Biochemist: The target is subunit IIA of a PTS fructose transporter from a Gammaproteobacteria bacterium. The site mixes leucines and alanines with arginines and histidines, so how does a binder cover the greasy parts without stranding the polar ones? We start from a 94-residue minibinder.

Target: MDIGTILTSQCTRAALAAPSRKRALQAASELLASNQLDGSTPISARLLFDELMSRERLGSTGLGDGVAIPHCRMPCKEIQAAFLHLAQGVDFDAIDGQSVDLLFVLVVPTDDNTAHLEILANLARVFSNPDNRATLRGAKSDAQLFEVMAGLCSSEAT

Starting binder: SKEIIKKLEKMLKELKKVFNEAKKDKGLSDKEVKKELEKFLKRVIKKDFPPDPKYRTQRAILIILLFFVKDTDNPNLAYIEMQDITHKMIKELQ

The two are predicted to dock like this:
Amino acid sequence: MDIGTILTSQCTRAALAAPSRKRALQAASELLASNQLDGSTPISARLLFDELMSRERLGSTGLGDGVAIPHCRMPCKEIQAAFLHLAQGVDFDAIDGQSVDLLFVLVVPTDDNTAHLEILANLARVFSNPDNRATLRGAKSDAQLFEVMAGLCSSEAT
Amino acid sequence: SKEIIKKLEKMLKELKKVFNEAKKDKGLSDKEVKKELEKFLKRVIKKDFPPDPKYRTQRAILIILLFFVKDTDNPNLAYIEMQDITHKMIKELQ
């Protein structure tokens, strides 16, 4: 999978200070709203945050092992993502009870029926490998975190 | 691993049974069929793929399927995708 079609280094943050799930999702929402492609429909950071929180209330997107994949639908043209490594793990009501420090936030067009499912499954494969999680957690900058993530997604696809 | 393949094949058989009973035999609404698929996946994740390192990949993918079932209004599509993803997992293990 070529993650560069949905994730940019501008929406990737290493060692982000966020003290809670709400603050982490707020930060992701602000990144996505601020880094829209030219000519795309503007996304309200507040509306995106509300939709992400609303989705979490249906059931946590925490996969376990410190990973969550928050996602929601928005009136946008294409799938977009933000990727955060938090400086400190936060409570996400994850299935294994562990704090979450790796968040891959996915924004899906409202008319997308299934395309995001394959993306989510591929992300789950990447994150299920403990060596991949260790490499991601060791990244020293936003650019390095993005490059590691892009490389891991390309490798798992083959 | 042969154990994981056996569990996934068993899941496929049970999934077909759950869906056909809900949709065809009982004539449940789309909302009710969706609930039955969610309940089925939760049970499979909890009972057959507990948090054990040997199941980590399959468990993560099954949790993604549960997210998808919760997100969709179309239980027929959910059923098809559950089958397709599960077949893909089996093929990758072979």
């Amino acid at each position: 999978m070529d993650i560069g079609t949905i994730l940019t280094s501008q929406c990737t943050r290493a060692a982000l200070a966020a003290p809670s799930r709400k603050r982490a999702l707020q930060a992701a929402s602000e990144l996505l709203a601020s880094n829209q492609l030219d000519g795309s429909t503007p996304i309200s950071a507040r509306l995106l945050f509300d939709e992400l929180m609303s989705r979490e209330r249906l059931g946590s997107t925490g996969l376990g092992d410190g990973v969550a994949i928050p996602h929601c639908r928005m009136p946008c043209k294409e799938i977009q993502a933000a990727f955060l490594h938090l400086a400190q793990g936060v409570d996400f009501d994850a299935i294994d009870g562990q704090s979450v420090d790796l968040l891959f936030v996915l924004v899906v067009p409202t008319d997308d029926n299934t395309a995001h499912l394959e993306i989510l499954a591929n992300l789950a494969r990447v994150f299920s490998n403990p060596d991949n999680r260790a490499t991601l957690r060791g990244a020293k900058s936003d650019a390095q975190l993005f490059e590691v993530m892009a490389g891991l997604c390309s490798s798992e696809a083959t | 691993s042969k154990e994981i393949i056996k569990k996934l094949e068993k899941m496929l058989k049970e999934l077909k049974k759950v869906f056909n009973e809900a949709k065809k035999d009982k004539g449940l609404s789309d909302k009710e069929v969706k609930k039955e698929l969610e309940k089925f996946l939760k049970r499979v994740i909890k009972k057959d793929f507990p948090p054990d390192p040997k199941y980590r990949t399959q468990r993560a993918i099954l949790i993604i399927l549960l997210f998808f079932v919760k997100d969709t209004d179309n239980p027929n599509l959910a059923y098809i995708e559950m089958q397709d993803i599960t077949h893909k997992m089996i093929k990758e293990l072979q």

Structural biologist: Its third helix lies across the site, with the fourth alongside. Every structure and binding effect here is a prediction, and none is an experimental finding.

Biochemist: The first trial makes two swaps in the binder, I45L and K88Y. I45, in helix 2, grazes target I95, and K88, in helix 4, forms a salt bridge with target E118. Would that count as affinity maturation?

Structural biologist: No, predicted affinity erodes, and no reliable pose emerges. Tyrosine cannot replace lysine's charge, which may matter, but either swap could be responsible.

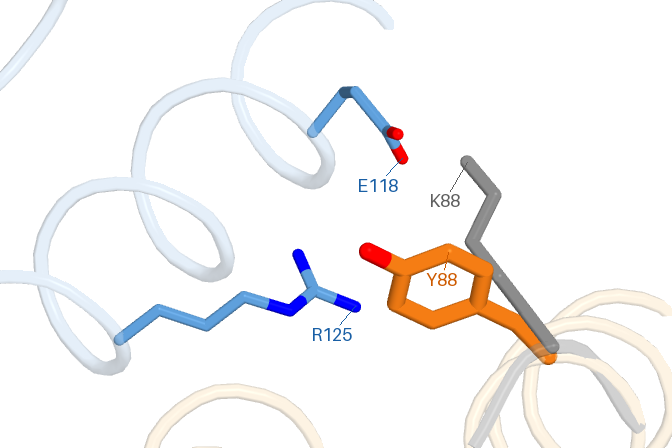
K88Y, overlaid on the earlier pose near target E118 and R125, with the old side chain gray, the new one orange and target residues blue. Throughout, dashed lines are the polar contacts of just the one model drawn; only those that persist from model to model count as bonds in the text.

Biochemist: Next come I45F and R56Y. Besides I45's light touch on target I95, the binder has R56 in helix 3 resting against target S128 and P130. Do these swaps make it less effective?

Structural biologist: Yes, it is predicted to bind less effectively, with no dependable placement. Two aromatic rings may be hard to accommodate, though that is only an inference. The starting design remains the current lead.

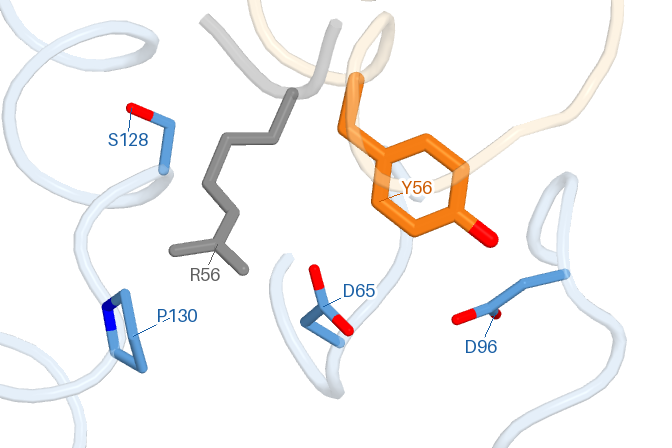
R56Y with target D65, D96, S128 and P130.

Biochemist: In helix 3, binder R59 brushes target I95, and binder I63 packs against target L63 and I95. Any binding penalty from R59L with I63Q?

Structural biologist: Yes, a predicted penalty, and the pose is uncertain. Glutamine would bring a polar amide onto a greasy patch, but this trial cannot separate that from losing the arginine.

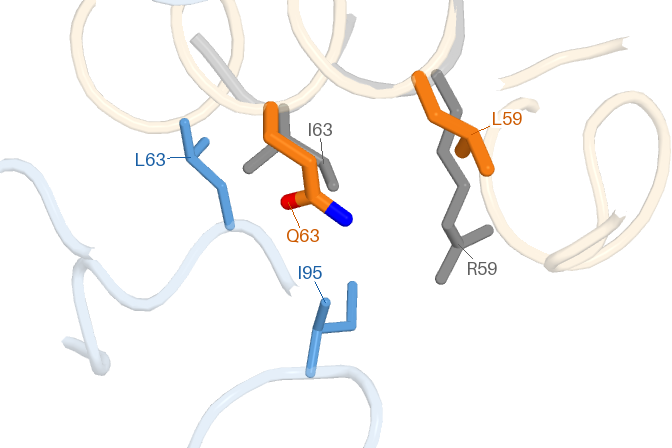
I63Q and R59L, overlaid on the earlier pose near target L63 and I95.

Biochemist: Binder T57 hydrogen-bonds to target S128, and binder I64 contacts target L63, I69, L120 and A124. True or false: with T57V and I64V, it no longer binds as well as the current lead.

Structural biologist: False; it is predicted to bind far better, and this becomes the current lead. V57 only skims target R125 and S128, while V64 rests on target L120. Binder R56 takes over the hydrogen bond to target S128, and the backbone of binder F67 gains one to target R55. Perhaps the smaller valine lets the helix seat better, though neither swap is tested alone.

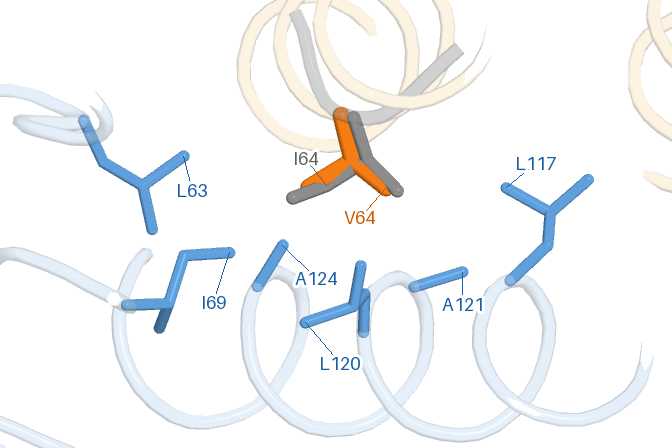
I64V with target L63, I69, L120 and A124.

Biochemist: So binder R56 now bonds to target S128 and leans on N129, while binder A60 sits on target A124. Does the R56S and A60S variant enhance binding?

Structural biologist: Yes, it enhances predicted binding, and both swaps carry forward. Binder S56 hardly reaches target S128, binder S60 keeps the A124 contact, and binder I61 regains a contact with target R125 that the previous swaps had removed. The arginine's hydrogen bond seems dispensable, and short side chains may suit this close approach between helices.

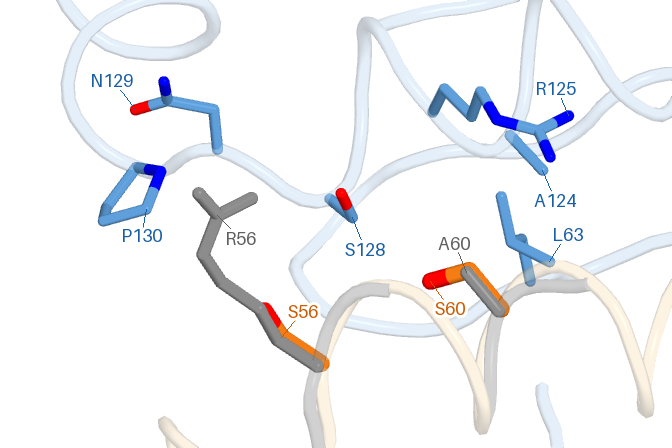
R56S and A60S with target A124, R125, S128, N129 and P130.

Biochemist: Then I61T and D71S. Binder I61 lies against target R125, and binder D71 makes a salt bridge with target R55 and hydrogen bonds to target H71 and H116. Could these cost some grip?

Structural biologist: Yes, the modelled grip loosens sharply, leaving no trustworthy pose. Serine lacks the charge and reach to serve that arginine and those histidines, and threonine offers less nonpolar surface than isoleucine. Either loss could contribute.

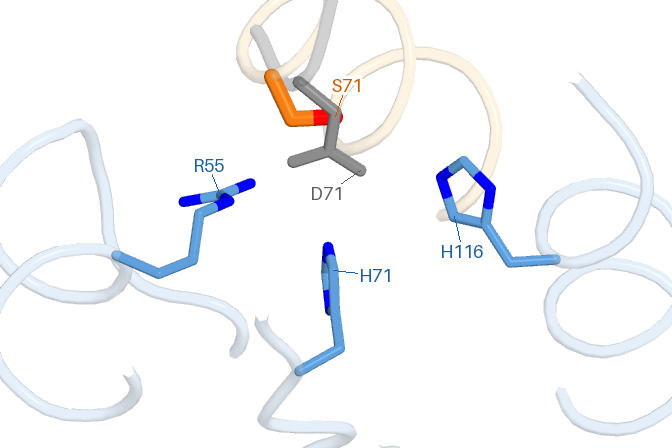
D71S, overlaid on the earlier pose near target R55, H71 and H116.

Biochemist: Binder F67 packs against target T61, L63, I69 and H71, with its backbone bonded to R55. Binder E81, in helix 4, lies on target T114 and L117. Would F67S with E81Y mature affinity?

Structural biologist: No, predicted affinity falls steeply, and the binder finds no convincing position. Removing the ring probably leaves a hollow in the interface, although the tyrosine may also do harm.

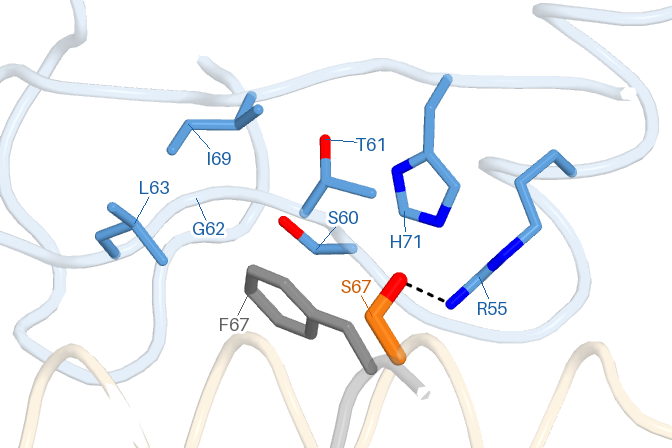
F67S with target R55, T61, L63, I69 and H71.

Biochemist: Take E81I alone, then, replacing the glutamate that lies on target T114 and L117. Is the binder less effective?

Structural biologist: Yes, much less effective in the prediction, with no credible pose. A neighbouring target leucine might seem to invite isoleucine, but branching near the backbone or losing the polar tip may be costly.

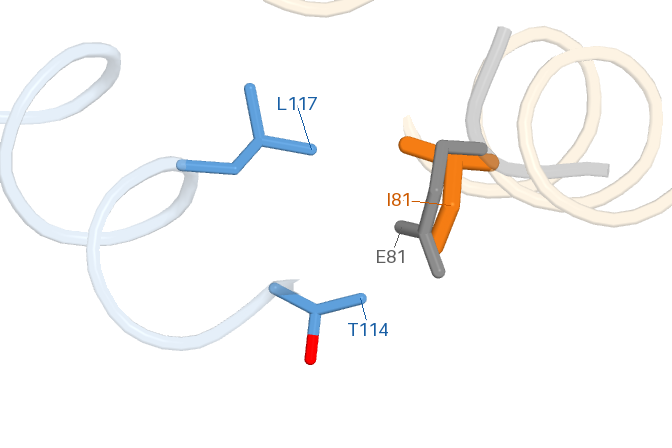
E81I with target T114 and L117.

Biochemist: Leucine branches farther out and suits helices better. Any penalty from E81L, at that same contact with target T114 and L117?

Structural biologist: Yes, a large predicted penalty, again without a settled pose. Isoleucine's shape therefore cannot be the whole story. Both swaps remove a polar end group, which this position may need.

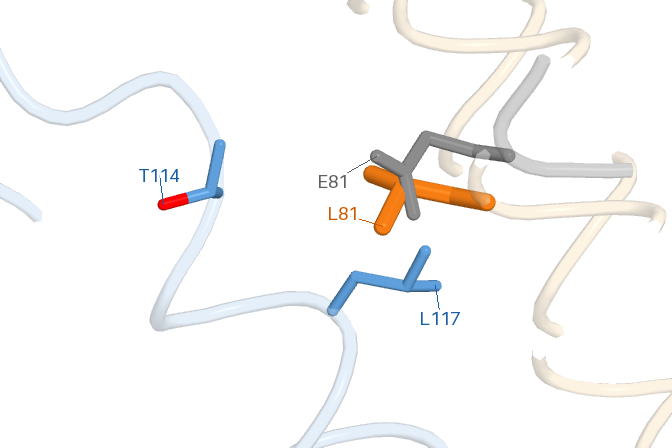
E81L with target T114 and L117.

Biochemist: Now R59L by itself, where the binder's arginine only grazes target I95. True or false: it no longer binds as well as the current lead.

Structural biologist: True, it is predicted to bind far less well. The binder adopts a different pose, and L59 makes no consistent contact with the target. So faint an original contact does not explain the loss, but the arginine seems worth keeping.

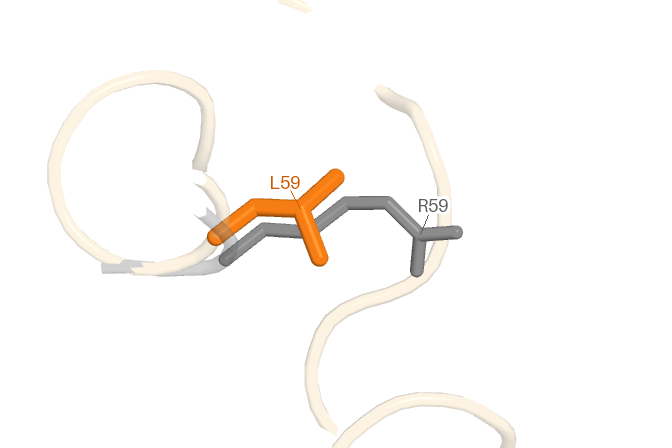
R59L, with the old binder overlaid on the new pose and no target residue near enough to draw.

Biochemist: Binder V64 rests on target L120, and binder K70 lightly touches target R55 and L58. Does V64N with K70S enhance binding?

Structural biologist: No, it greatly reduces predicted binding, and no placement is reliable. Asparagine would put an amide among hydrophobic target residues with few hydrogen-bond partners. That is a plausible cause, though K70S may share the blame.

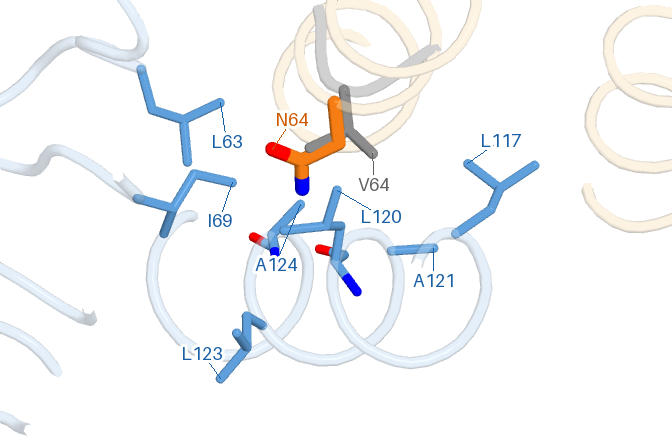
V64N, overlaid on the earlier pose near target L63, I69, L117, L120 and A124.

Biochemist: What about E81Q, again at the binder glutamate lying on target T114 and L117? Could that cost some grip?

Structural biologist: No, the predicted grip tightens, giving a new current lead. Q81 touches the same target residues, so contacts alone do not explain the gain. Glutamine keeps glutamate's length and polarity while dropping its charge. Given the isoleucine and leucine results, I infer that this spot prefers a polar but neutral tip.

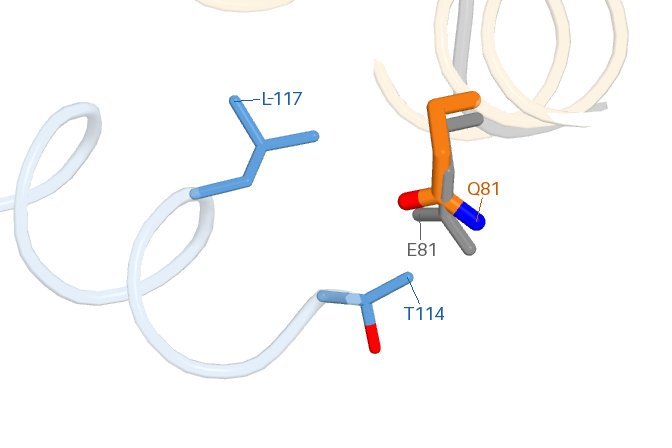
E81Q with target T114 and L117.

Biochemist: Binder S60 sits on target A124, and binder V64 on target L120. Would S60W with V64I be an affinity-maturing change?

Structural biologist: No, predicted affinity erodes badly. W60 spreads over target L63, D65, V67, A124, F127 and S128, and I64 touches target L63 and L120. Farther along the helix, however, binder F67 loses its backbone bond to target R55, and binder K70 loses the bond it has in the current lead to the backbone of target L58. The added bulk may lever the helix out of place, so touching more need not help.

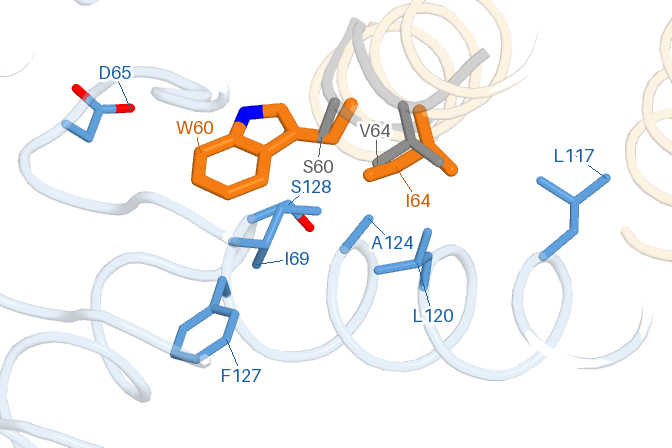
S60W and V64I with target D65, I69, L120, A124, F127 and S128.

Biochemist: Binder D71 still engages target R55, H71 and H116, and binder Q81 lies on target T114 and L117. Do D71G and Q81M render it less effective?

Structural biologist: Yes, far less effective by prediction, with no secure pose. Glycine removes the carboxylate and can weaken a helix, while methionine removes the polar tip at 81. Both fit earlier losses, but their shares are unknown.

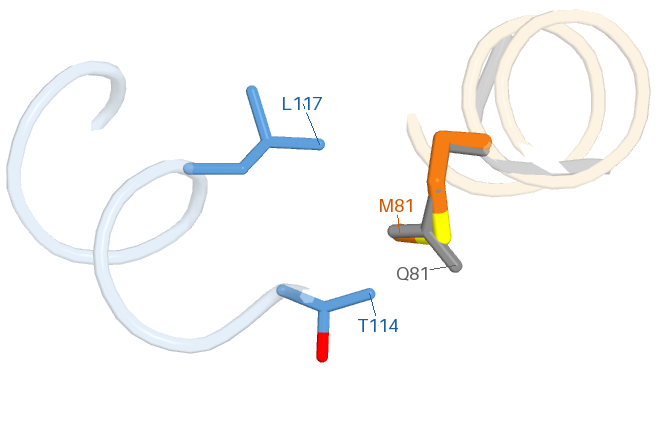
Q81M, overlaid on the earlier pose near target T114 and L117.

Biochemist: Binder I61 packs against target R125, and binder K70 bonds to the backbone of target L58 and touches G59. Any penalty from I61L with K70P?

Structural biologist: None; it is a predicted bonus, and this becomes the current lead. L61 reaches target A121 as well as R125, and P70 rests on target L58. Binder D71 adds a backbone hydrogen bond to target R73, and binder F67 meets target G62, although binder L65 leaves target L117 and binder F68 leaves T114. Leucine may fit better, or proline may favorably shape the end of helix 3.

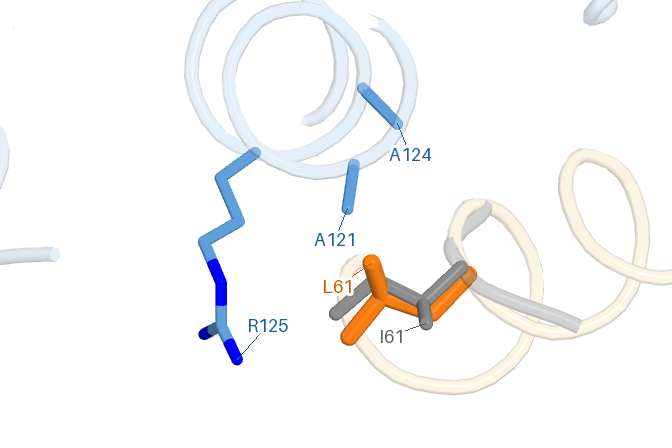
I61L with target A121, A124 and R125.

Biochemist: With binder V64 on target L120 and binder P70 on target L58, consider V64Y and P70W. True or false: it no longer binds as well as the current lead.

Structural biologist: True, predicted binding is far weaker, and the pose cannot be trusted. Tyrosine probably crowds the space that valine occupies, and tryptophan gives up proline's backbone constraint while adding bulk. The pairing leaves the cause open.

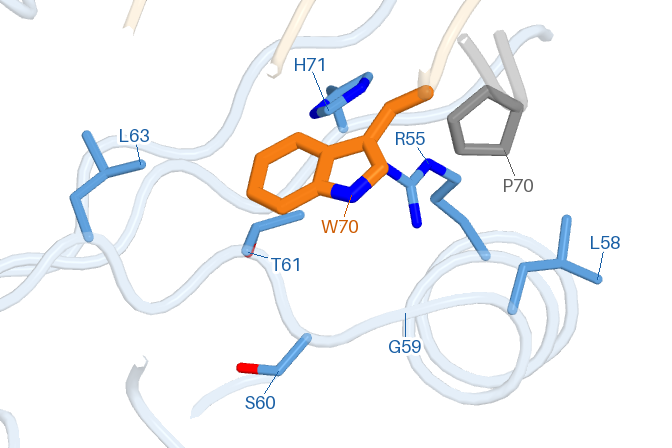
P70W with target R55, L58, G59, T61 and H71.

Biochemist: Which design comes out best overall?

Structural biologist: The current lead, carrying R56S, T57V, A60S, I61L, I64V, K70P and E81Q. It is predicted to bind far better than the start, with a confidently modelled interface.

Final binder: SKEIIKKLEKMLKELKKVFNEAKKDKGLSDKEVKKELEKFLKRVIKKDFPPDPKYSVQRSLLIVLLFFVPDTDNPNLAYIQMQDITHKMIKELQ

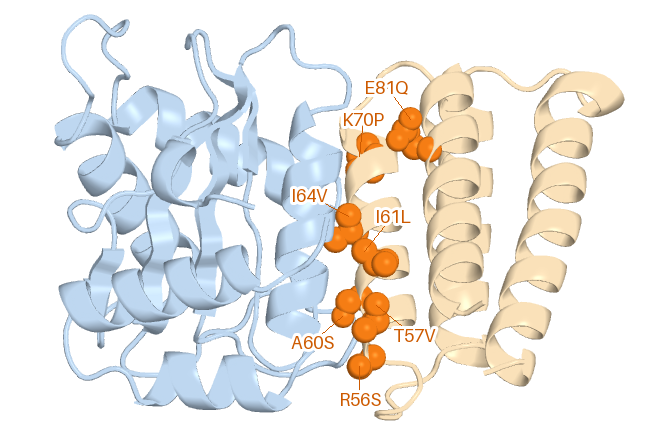
The whole final complex, with the target pale blue, the binder pale orange and side chains that differ from the start as orange spheres.

Biochemist: So what does this target want from a binder?

Structural biologist: The predictions favor a closely seated helix with a nonpolar face: binder L61 against target A121 and R125, I63 against target L63 and I95, a compact V64 on target L120, and aromatic F67 and F68 by target H71 and H116 respectively. They favor short side chains at binder 56 and 60, and accept proline at 70. The polar contacts include binder D71, whose carboxylate meets target R55, H71 and H116, and binder E92, paired with target R125.

Much of that rests on paired swaps or modelled contacts alone. The clearest preferences are for neutral, polar glutamine at binder 81 and for arginine over leucine at binder 59. The predictions argue against hydrophobic side chains at 81 and, less directly, against bulky rings at 60 or 64, an amide at 64, and stripping away binder F67 or D71.